The binder in this study covers a mostly helical surface on a nucleotidyltransferase from unclassified Elusimicrobiota, where a few nonpolar side chains lie among many charged ones. No binder here has been made or tested, and every structure and effect on binding is a prediction.

The target sequence is: MDRLKIRLEESKKACKTFLDALNVKDPTTLERDGTIQRFEYTFETVWKTVQLYLTEVESLPANSPKGVFRALGESGILSASETIQALAMADDRNRTVHTYIEAVAAQIYSQLKEYSVLLSEIIRRISKKSSKV

The starting binder, a nanobody, is: QVQLQESGGGLVQAGGSLRLSCAASGTTLKYKRVGWYRQAPGKEREFVAAISYFGGTDYADSVKGRFTISRDNAKNTVYLQMNSLKPEDTAVYYCAVLDLLSDGPGDVYYWGQGTQVTVSS

The predicted pose of the binder on its target:
Amino acid sequence: MDRLKIRLEESKKACKTFLDALNVKDPTTLERDGTIQRFEYTFETVWKTVQLYLTEVESLPANSPKGVFRALGESGILSASETIQALAMADDRNRTVHTYIEAVAAQIYSQLKEYSVLLSEIIRRISKKSSKV
Amino acid sequence: QVQLQESGGGLVQAGGSLRLSCAASGTTLKYKRVGWYRQAPGKEREFVAAISYFGGTDYADSVKGRFTISRDNAKNTVYLQMNSLKPEDTAVYYCAVLDLLSDGPGDVYYWGQGTQVTVSS
Repeated sequence: MDRLKIRLEESKKACKTFLDALNVKDPTTLERDGTIQRFEYTFETVWKTVQLYLTEVESLPANSPKGVFRALGESGILSASETIQALAMADDRNRTVHTYIEAVAAQIYSQLKEYSVLLSEIIRRISKKSSKV
Repeated sequence: QVQLQESGGGLVQAGGSLRLSCAASGTTLKYKRVGWYRQAPGKEREFVAAISYFGGTDYADSVKGRFTISRDNAKNTVYLQMNSLKPEDTAVYYCAVLDLLSDGPGDVYYWGQGTQVTVSS
């Protein structure tokens, strides 16, 4: 439980830096690429925190980003529509290796505000559930 | 320049209903977590309800089943429908923009000016 609390705080910090990057208006190419990198880091931090939450609180092992998001959907923490969005987010996370292609970077960037809110909401919900001791 | 303006307060008899509105200027509420707090005289400001971008809602135990929070993104407005009002609901009600990651009143980014709700017996 102490390990989960530490990972939740790390995830909150990652979410805050990602949200801050998205407040930059009319970003340069460098600022956009940096925001995509914050998405990558935040996504990895969050899904691994969810993995730990599922193991320690729900006793539901899951071994991949999509696996953890489906488990959140099955447990009712995410709605069906939120689960679909989380799975699409996982696909875009995998596509970030191709952001040297301008069209790919622009398409991924256009989704990042919604993804930042989704990642933040996931952390808030599991943080709230894990604080019931 | 963010401003949150509450409206819809007033005097109502116990068992009655009111609908509060919170209109924002200087920011868009769409992606934000927005909530309502209330403060009775001599008491600390307490959480009432919040709504998130994806439609998730949270309620204080004291208002569950009686109050409903909703939003209209086209009007940049959040609502609190208050049914089955009790004298204990008498307070100044404040709209707030909250941190996406926290429910505590110390993590409020912006407060509205408040609207008085008075429930008579």

Numbering runs sequentially along each chain and follows no antibody scheme. At the outset, the binder's Y31, Y53, F54 and L100 gather around target V117, while its L101 lies against target K12, C15, K16, S120 and I123. Binder D58 and D103 form salt bridges with target R124 and K128. Each design is compared with the best one so far, called the parent.

What happens when an acid in CDR2 grows by one methylene, as in D58->E? The design is superior by the score and becomes the parent. Both acids pair with target R124 and K128, while binder S52 loses a hydrogen bond to target E121. The longer glutamate may reach the basic pair more comfortably, though the contacts alone do not explain the gain.

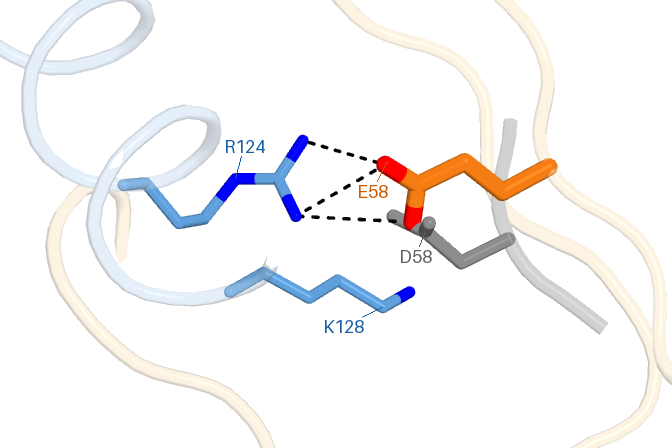
D58->E beside target R124 and K128, with the old side chain gray, the new one orange and target residues blue. Throughout, dashed lines are the polar contacts of just the one model drawn; some don't hold up in repeat predictions, and the text doesn't count them.

How does Y53->R, also in CDR2, compare? It is far inferior by the score, and the parent stays. The tyrosine rests on target E114 and V117 and hydrogen-bonds to E114, whereas the arginine design has no reliably predicted placement. An arginine might seem a natural partner for a glutamate, but it is probably a poor stand-in for a flat ring against valine.

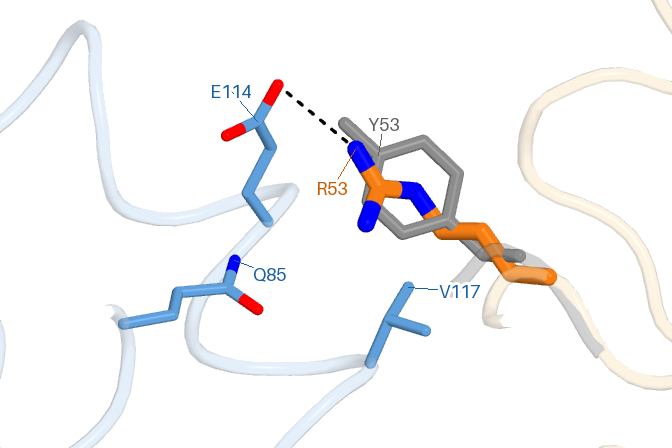
Y53->R with target Q85, E114 and V117.

And if a leucine in CDR3 becomes an acid, L100->E? The result is far inferior by the score and is dropped. The leucine nestles against target L19 and V117, and with glutamate the binding arrangement becomes uncertain. A likely reason is that a carboxylate must shed water to enter this nonpolar spot and gets little in return.

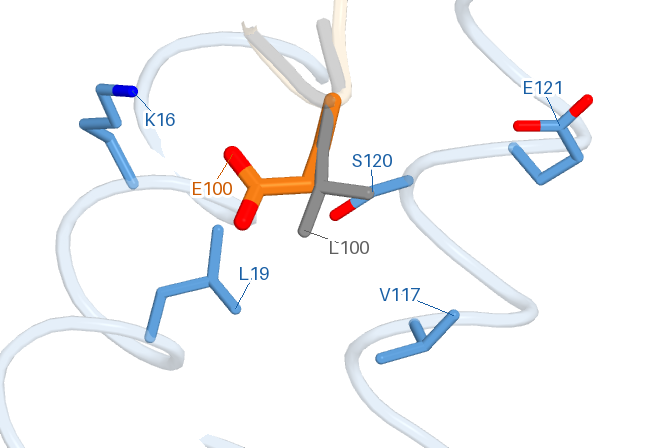
L100->E with target K16, L19, V117, S120 and E121.

What does K30->I do in CDR1? The score is essentially unchanged, so the parent keeps its lysine. Neither side chain makes lasting contact with the target, which probably explains why trading a charge for a branched hydrocarbon matters so little.

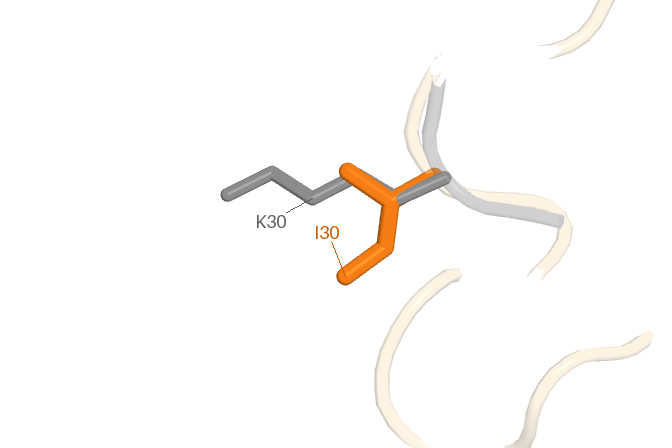
K30->I, with no target residue near enough to draw.

Now consider a larger ring in CDR2 and the removal of a side chain in CDR3: what comes of F54->W/L100->G? This pair is far inferior by the score and goes no further. In the parent, F54 lies against target E82, Q85, V117 and L118, and L100 against L19 and V117. The new design cannot be positioned with confidence. Tryptophan may crowd its site, or glycine may leave a hollow and loosen the loop, but the two effects cannot be separated.

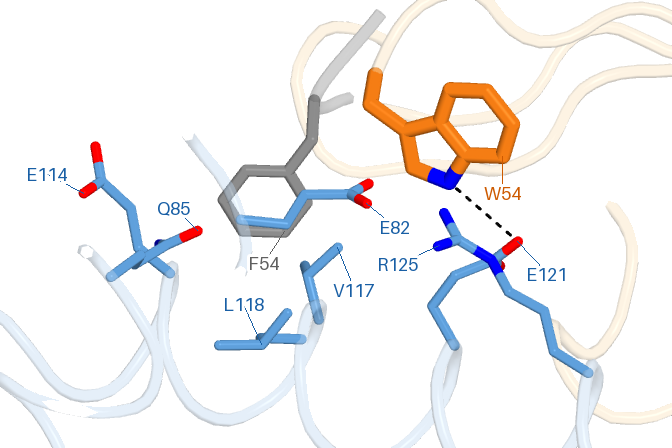
F54->W with target E82, Q85, E114, V117, L118, E121 and R125.

What about two new charges in CDR3, S102->R/Y109->E? Together they are superior by the score, and both pass into the parent. The serine only grazes target R124, while the arginine forms a salt bridge with target E9, at the price of lying near the positive K12. Binder position 109 stays clear of any steady contact, before and after. The new bridge is a tempting explanation, but neither substitution is tried alone on this parent.

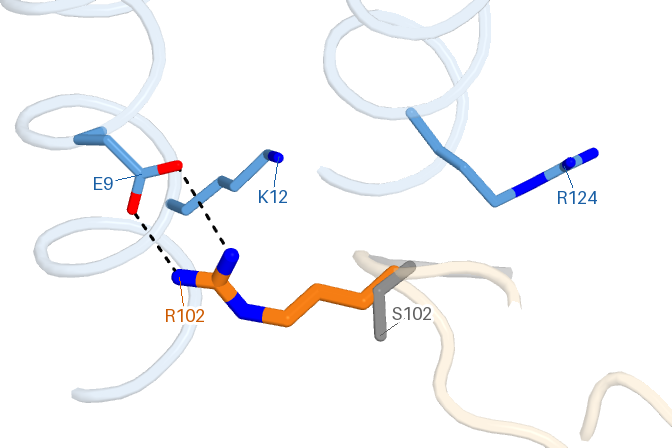
S102->R with target E9, K12 and R124.

Suppose one CDR2 residue gains a hydroxyl and another shortens again: how does F54->Y/E58->D fare? It proves inferior by the score, and neither substitution is kept. The tyrosine retains the packing on target E82, V117 and L118 and adds a hydrogen bond to the backbone of E114. The aspartate, however, merely brushes target R124, where glutamate bridges both R124 and K128. That loss fits the earlier preference for glutamate, although the tyrosine may share the responsibility.

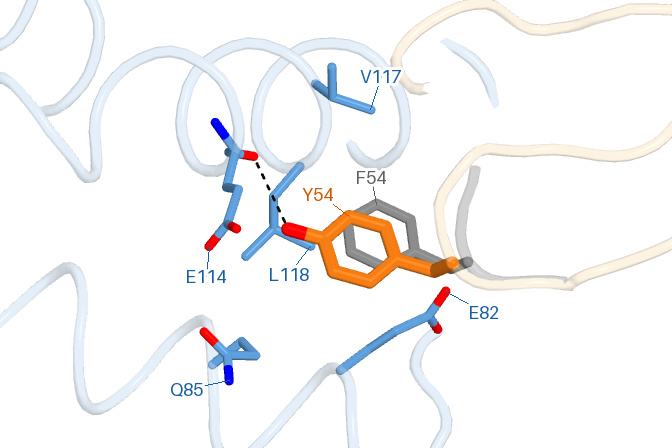
F54->Y with target E82, Q85, E114, V117 and L118.

What follows from giving a CDR2 glycine a small polar side chain, G56->S? By the score this design is far superior, and it takes over as the parent. Glycine has no steady partner on the target, whereas serine donates a hydrogen bond to target E82. Binder F54 also gains packing on target E114. The serine may help through its own bond, or by steadying the loop that presents the phenylalanine, since glycine leaves a backbone unusually flexible.

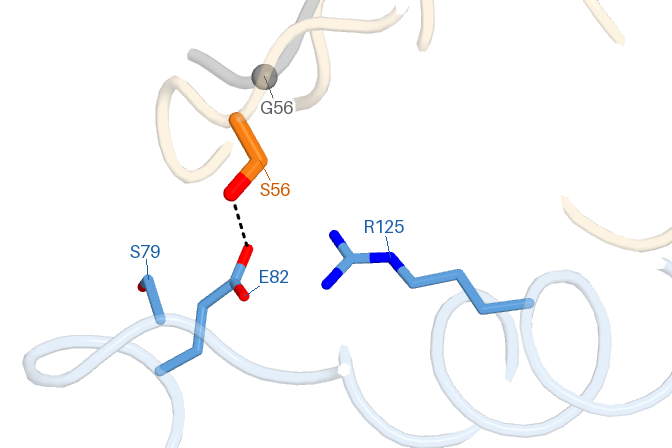
G56->S with target S79, E82 and R125.

Binder R33, in CDR1, sits close to a like charge on target R124, so what is the effect of R33->N? The design is far inferior by the score, and arginine stays. In the parent, R33 forms a salt bridge with target E121 and packs against R124. With asparagine, no dependable complex is predicted. The short, neutral amide presumably gives up more in pairing and packing than it saves in repulsion.

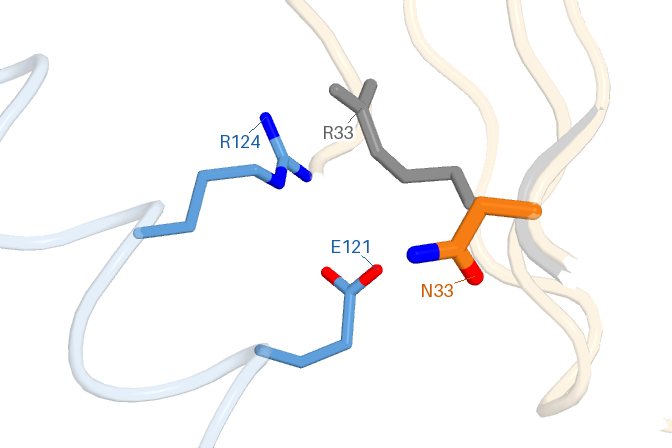
R33->N, with the variant laid onto the earlier design's pose, near target E121 and R124.

Where does a charge reversal in CDR2, E58->K, lead? It leads to a design far inferior by the score, which is set aside. The glutamate lies near the acidic E121 of the target but bridges R124 and K128. Lysine forfeits those bridges and puts a positive charge beside K128, and binder F54 loses its contact with target E114. The basic pair appears to dictate which charge belongs here.

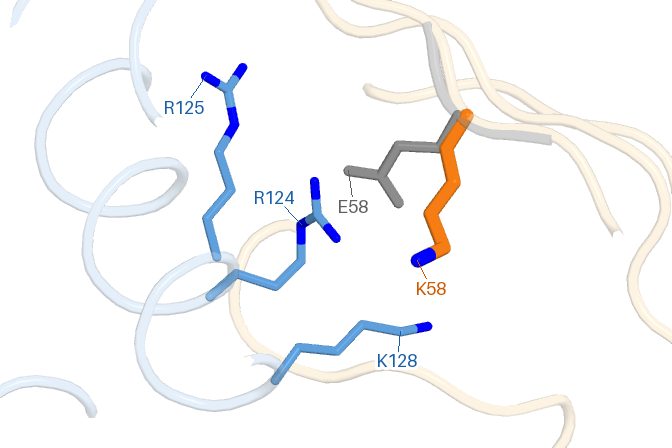
E58->K with target R124, R125 and K128.

How much changes with R102->N in CDR3? The two designs are about level by the score, and the parent is retained. Asparagine gives up the salt bridge to target E9, but replaces the like-charge encounter with target K12 by a hydrogen bond to it. These effects may cancel. The E9 bridge is evidently dispensable, a reason for caution in crediting it with the earlier gain.

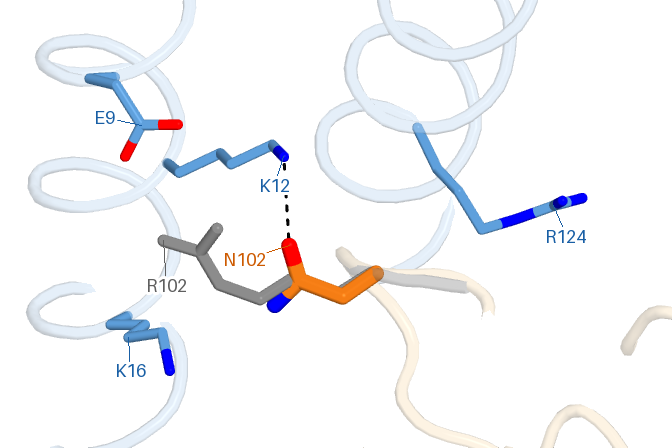
R102->N with target E9, K12, K16 and R124.

Next door in CDR3, what does D103->W bring? The score marks it far inferior, and it is discarded. The aspartate both packs against target R124 and pairs with its charge, while the tryptophan design has no trustworthy docking arrangement. An indole can stack on arginine in principle, but here the lost charge, the added bulk or both seem to outweigh that possibility.

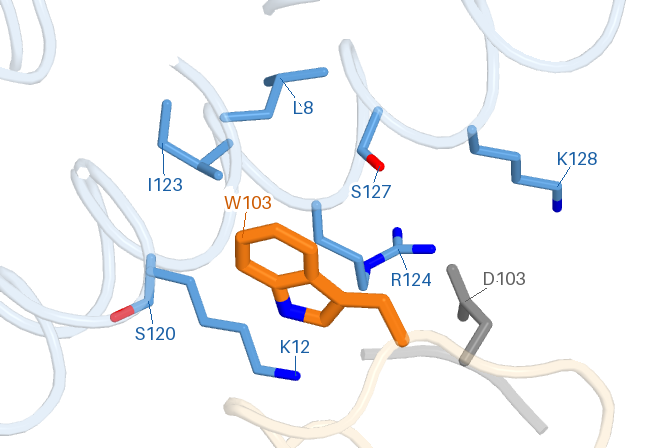
D103->W with target L8, K12, S120, I123, R124, S127 and K128.

What of lengthening another acid, D99->E in CDR3? This design comes out far inferior by the score, so aspartate remains. Either residue makes only glancing contact with target R124, and the contacts do not account for the drop. Perhaps the aspartate helps shape the loop, in which case even a conservative substitution could disturb the residues that do meet the target.

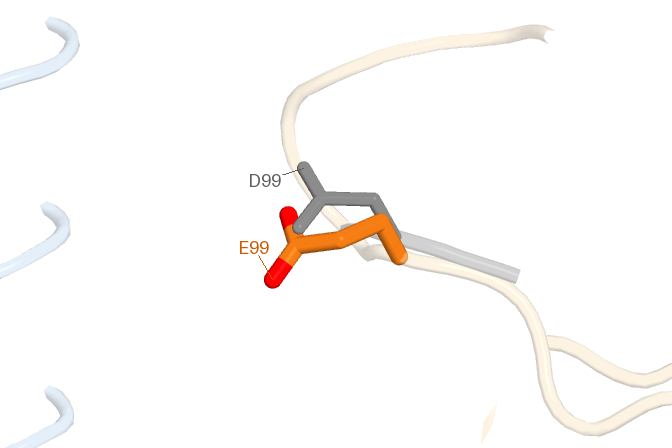
D99->E, with no target residue close enough to be shown.

Back in CDR2, how does S56->H measure up? It is neither superior nor inferior by the score to any clear degree, and serine is kept. Histidine loses the hydrogen bond to target E82 and leans on target R125 instead. That particular bond is therefore replaceable. One contact may compensate for the other, or both residues may restrain the loop in a way glycine does not.

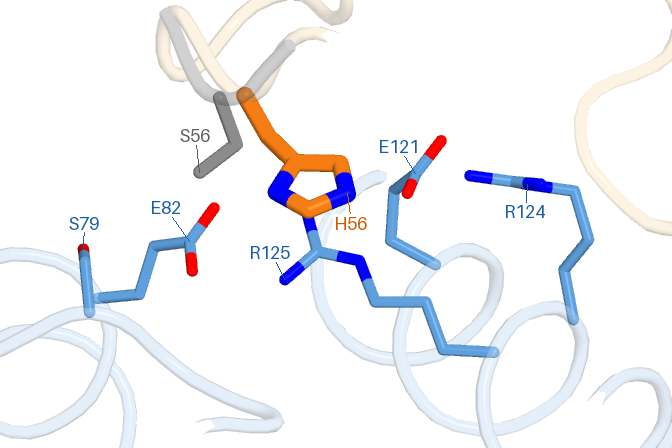
S56->H with target S79, E82, E121, R124 and R125.

What if the CDR1 arginine becomes an aromatic residue, R33->Y? Far inferior by the score, this design leaves the parent in place. Its predicted position on the target is unreliable, so no new contacts can be read from it. Tyrosine offers more packing surface than asparagine, yet neither can form a salt bridge with target E121. Their shared outcome suggests that this site needs arginine's charge together with its reach.

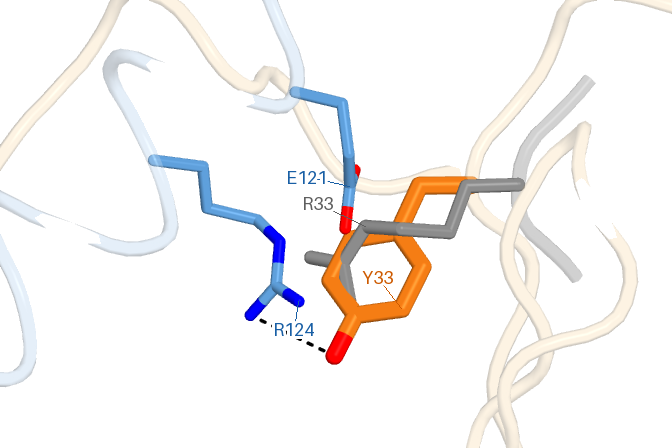
R33->Y with target E121 and R124.

How do smaller side chains in CDR2 and CDR3 fare together, in Y53->N/R102->V? They are far inferior by the score and are not carried forward. Asparagine still touches target V117 but loses the tyrosine's packing on E114. Valine abandons the bridge to target E9 and only skims R124. Elsewhere, binder Y31 picks up target E114, and binder F54 gains Q85 while losing V117. Since position 102 has tolerated one replacement and position 53 has not, the missing ring is the likelier cause, though valine is never tested alone.

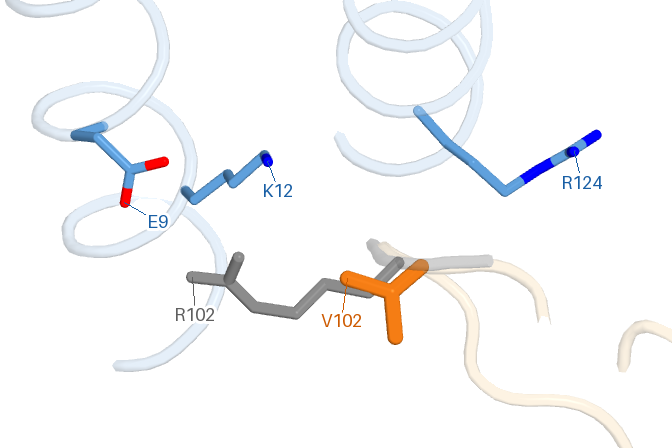
R102->V with target E9, K12 and R124.

What does removing a hydroxyl in CDR1 do, as in Y31->F? The score barely moves, and the parent keeps tyrosine. Both rings lie against target K113 and V117, which suggests that the ring supplies the contact and the hydroxyl adds little.

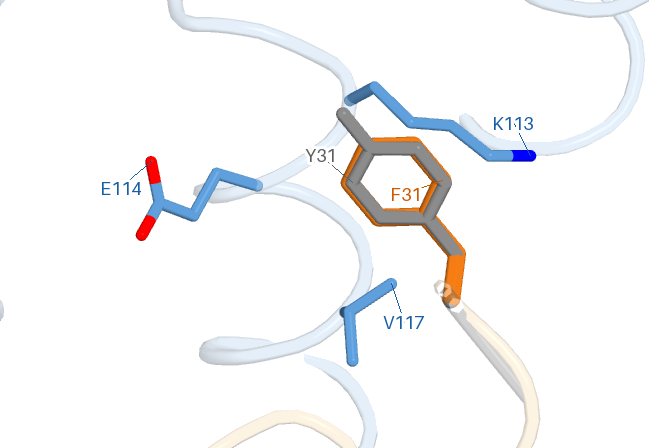
Y31->F with target K113, E114 and V117.

The best design overall carries G56->S/D58->E/S102->R/Y109->E. It is far superior to the starting nanobody by the score, and its interface is predicted with confidence.

Its sequence is: QVQLQESGGGLVQAGGSLRLSCAASGTTLKYKRVGWYRQAPGKEREFVAAISYFGSTEYADSVKGRFTISRDNAKNTVYLQMNSLKPEDTAVYYCAVLDLLRDGPGDVEYWGQGTQVTVSS

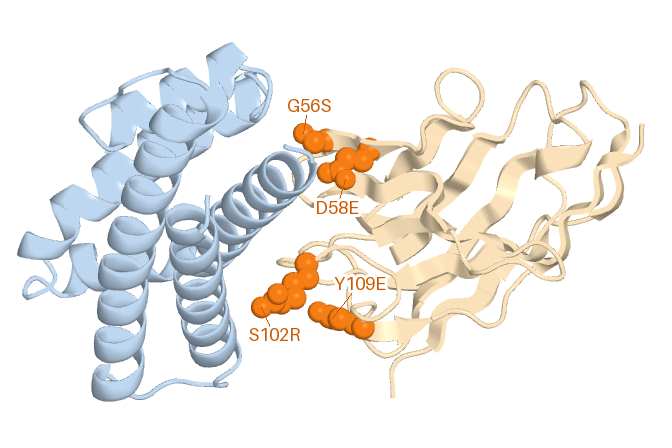
The whole final complex, with the target pale blue, the binder pale orange and the side chains that differ from the start as orange spheres.

So what does this target want from a binder? The predictions favor a nonpolar cluster around target V117: tyrosine or phenylalanine at binder position 31, tyrosine at 53, phenylalanine at 54 and leucine at 100. Binder L101 extends the packing toward target C15, though it is never varied. Beside this cluster they favor matched charges, with binder R33 facing target E121, binder E58 reaching R124 and K128, and binder D103 against R124. At position 56, serine or histidine is preferred to glycine. Position 102 accepts arginine or asparagine, and position 30 lysine or isoleucine.

The predictions argue against a charged residue at binder position 53 or 100, a positive charge at 58, a bulky ring at 103 and the loss of arginine at 33. They also favor leaving D99 alone, even though it scarcely meets the target.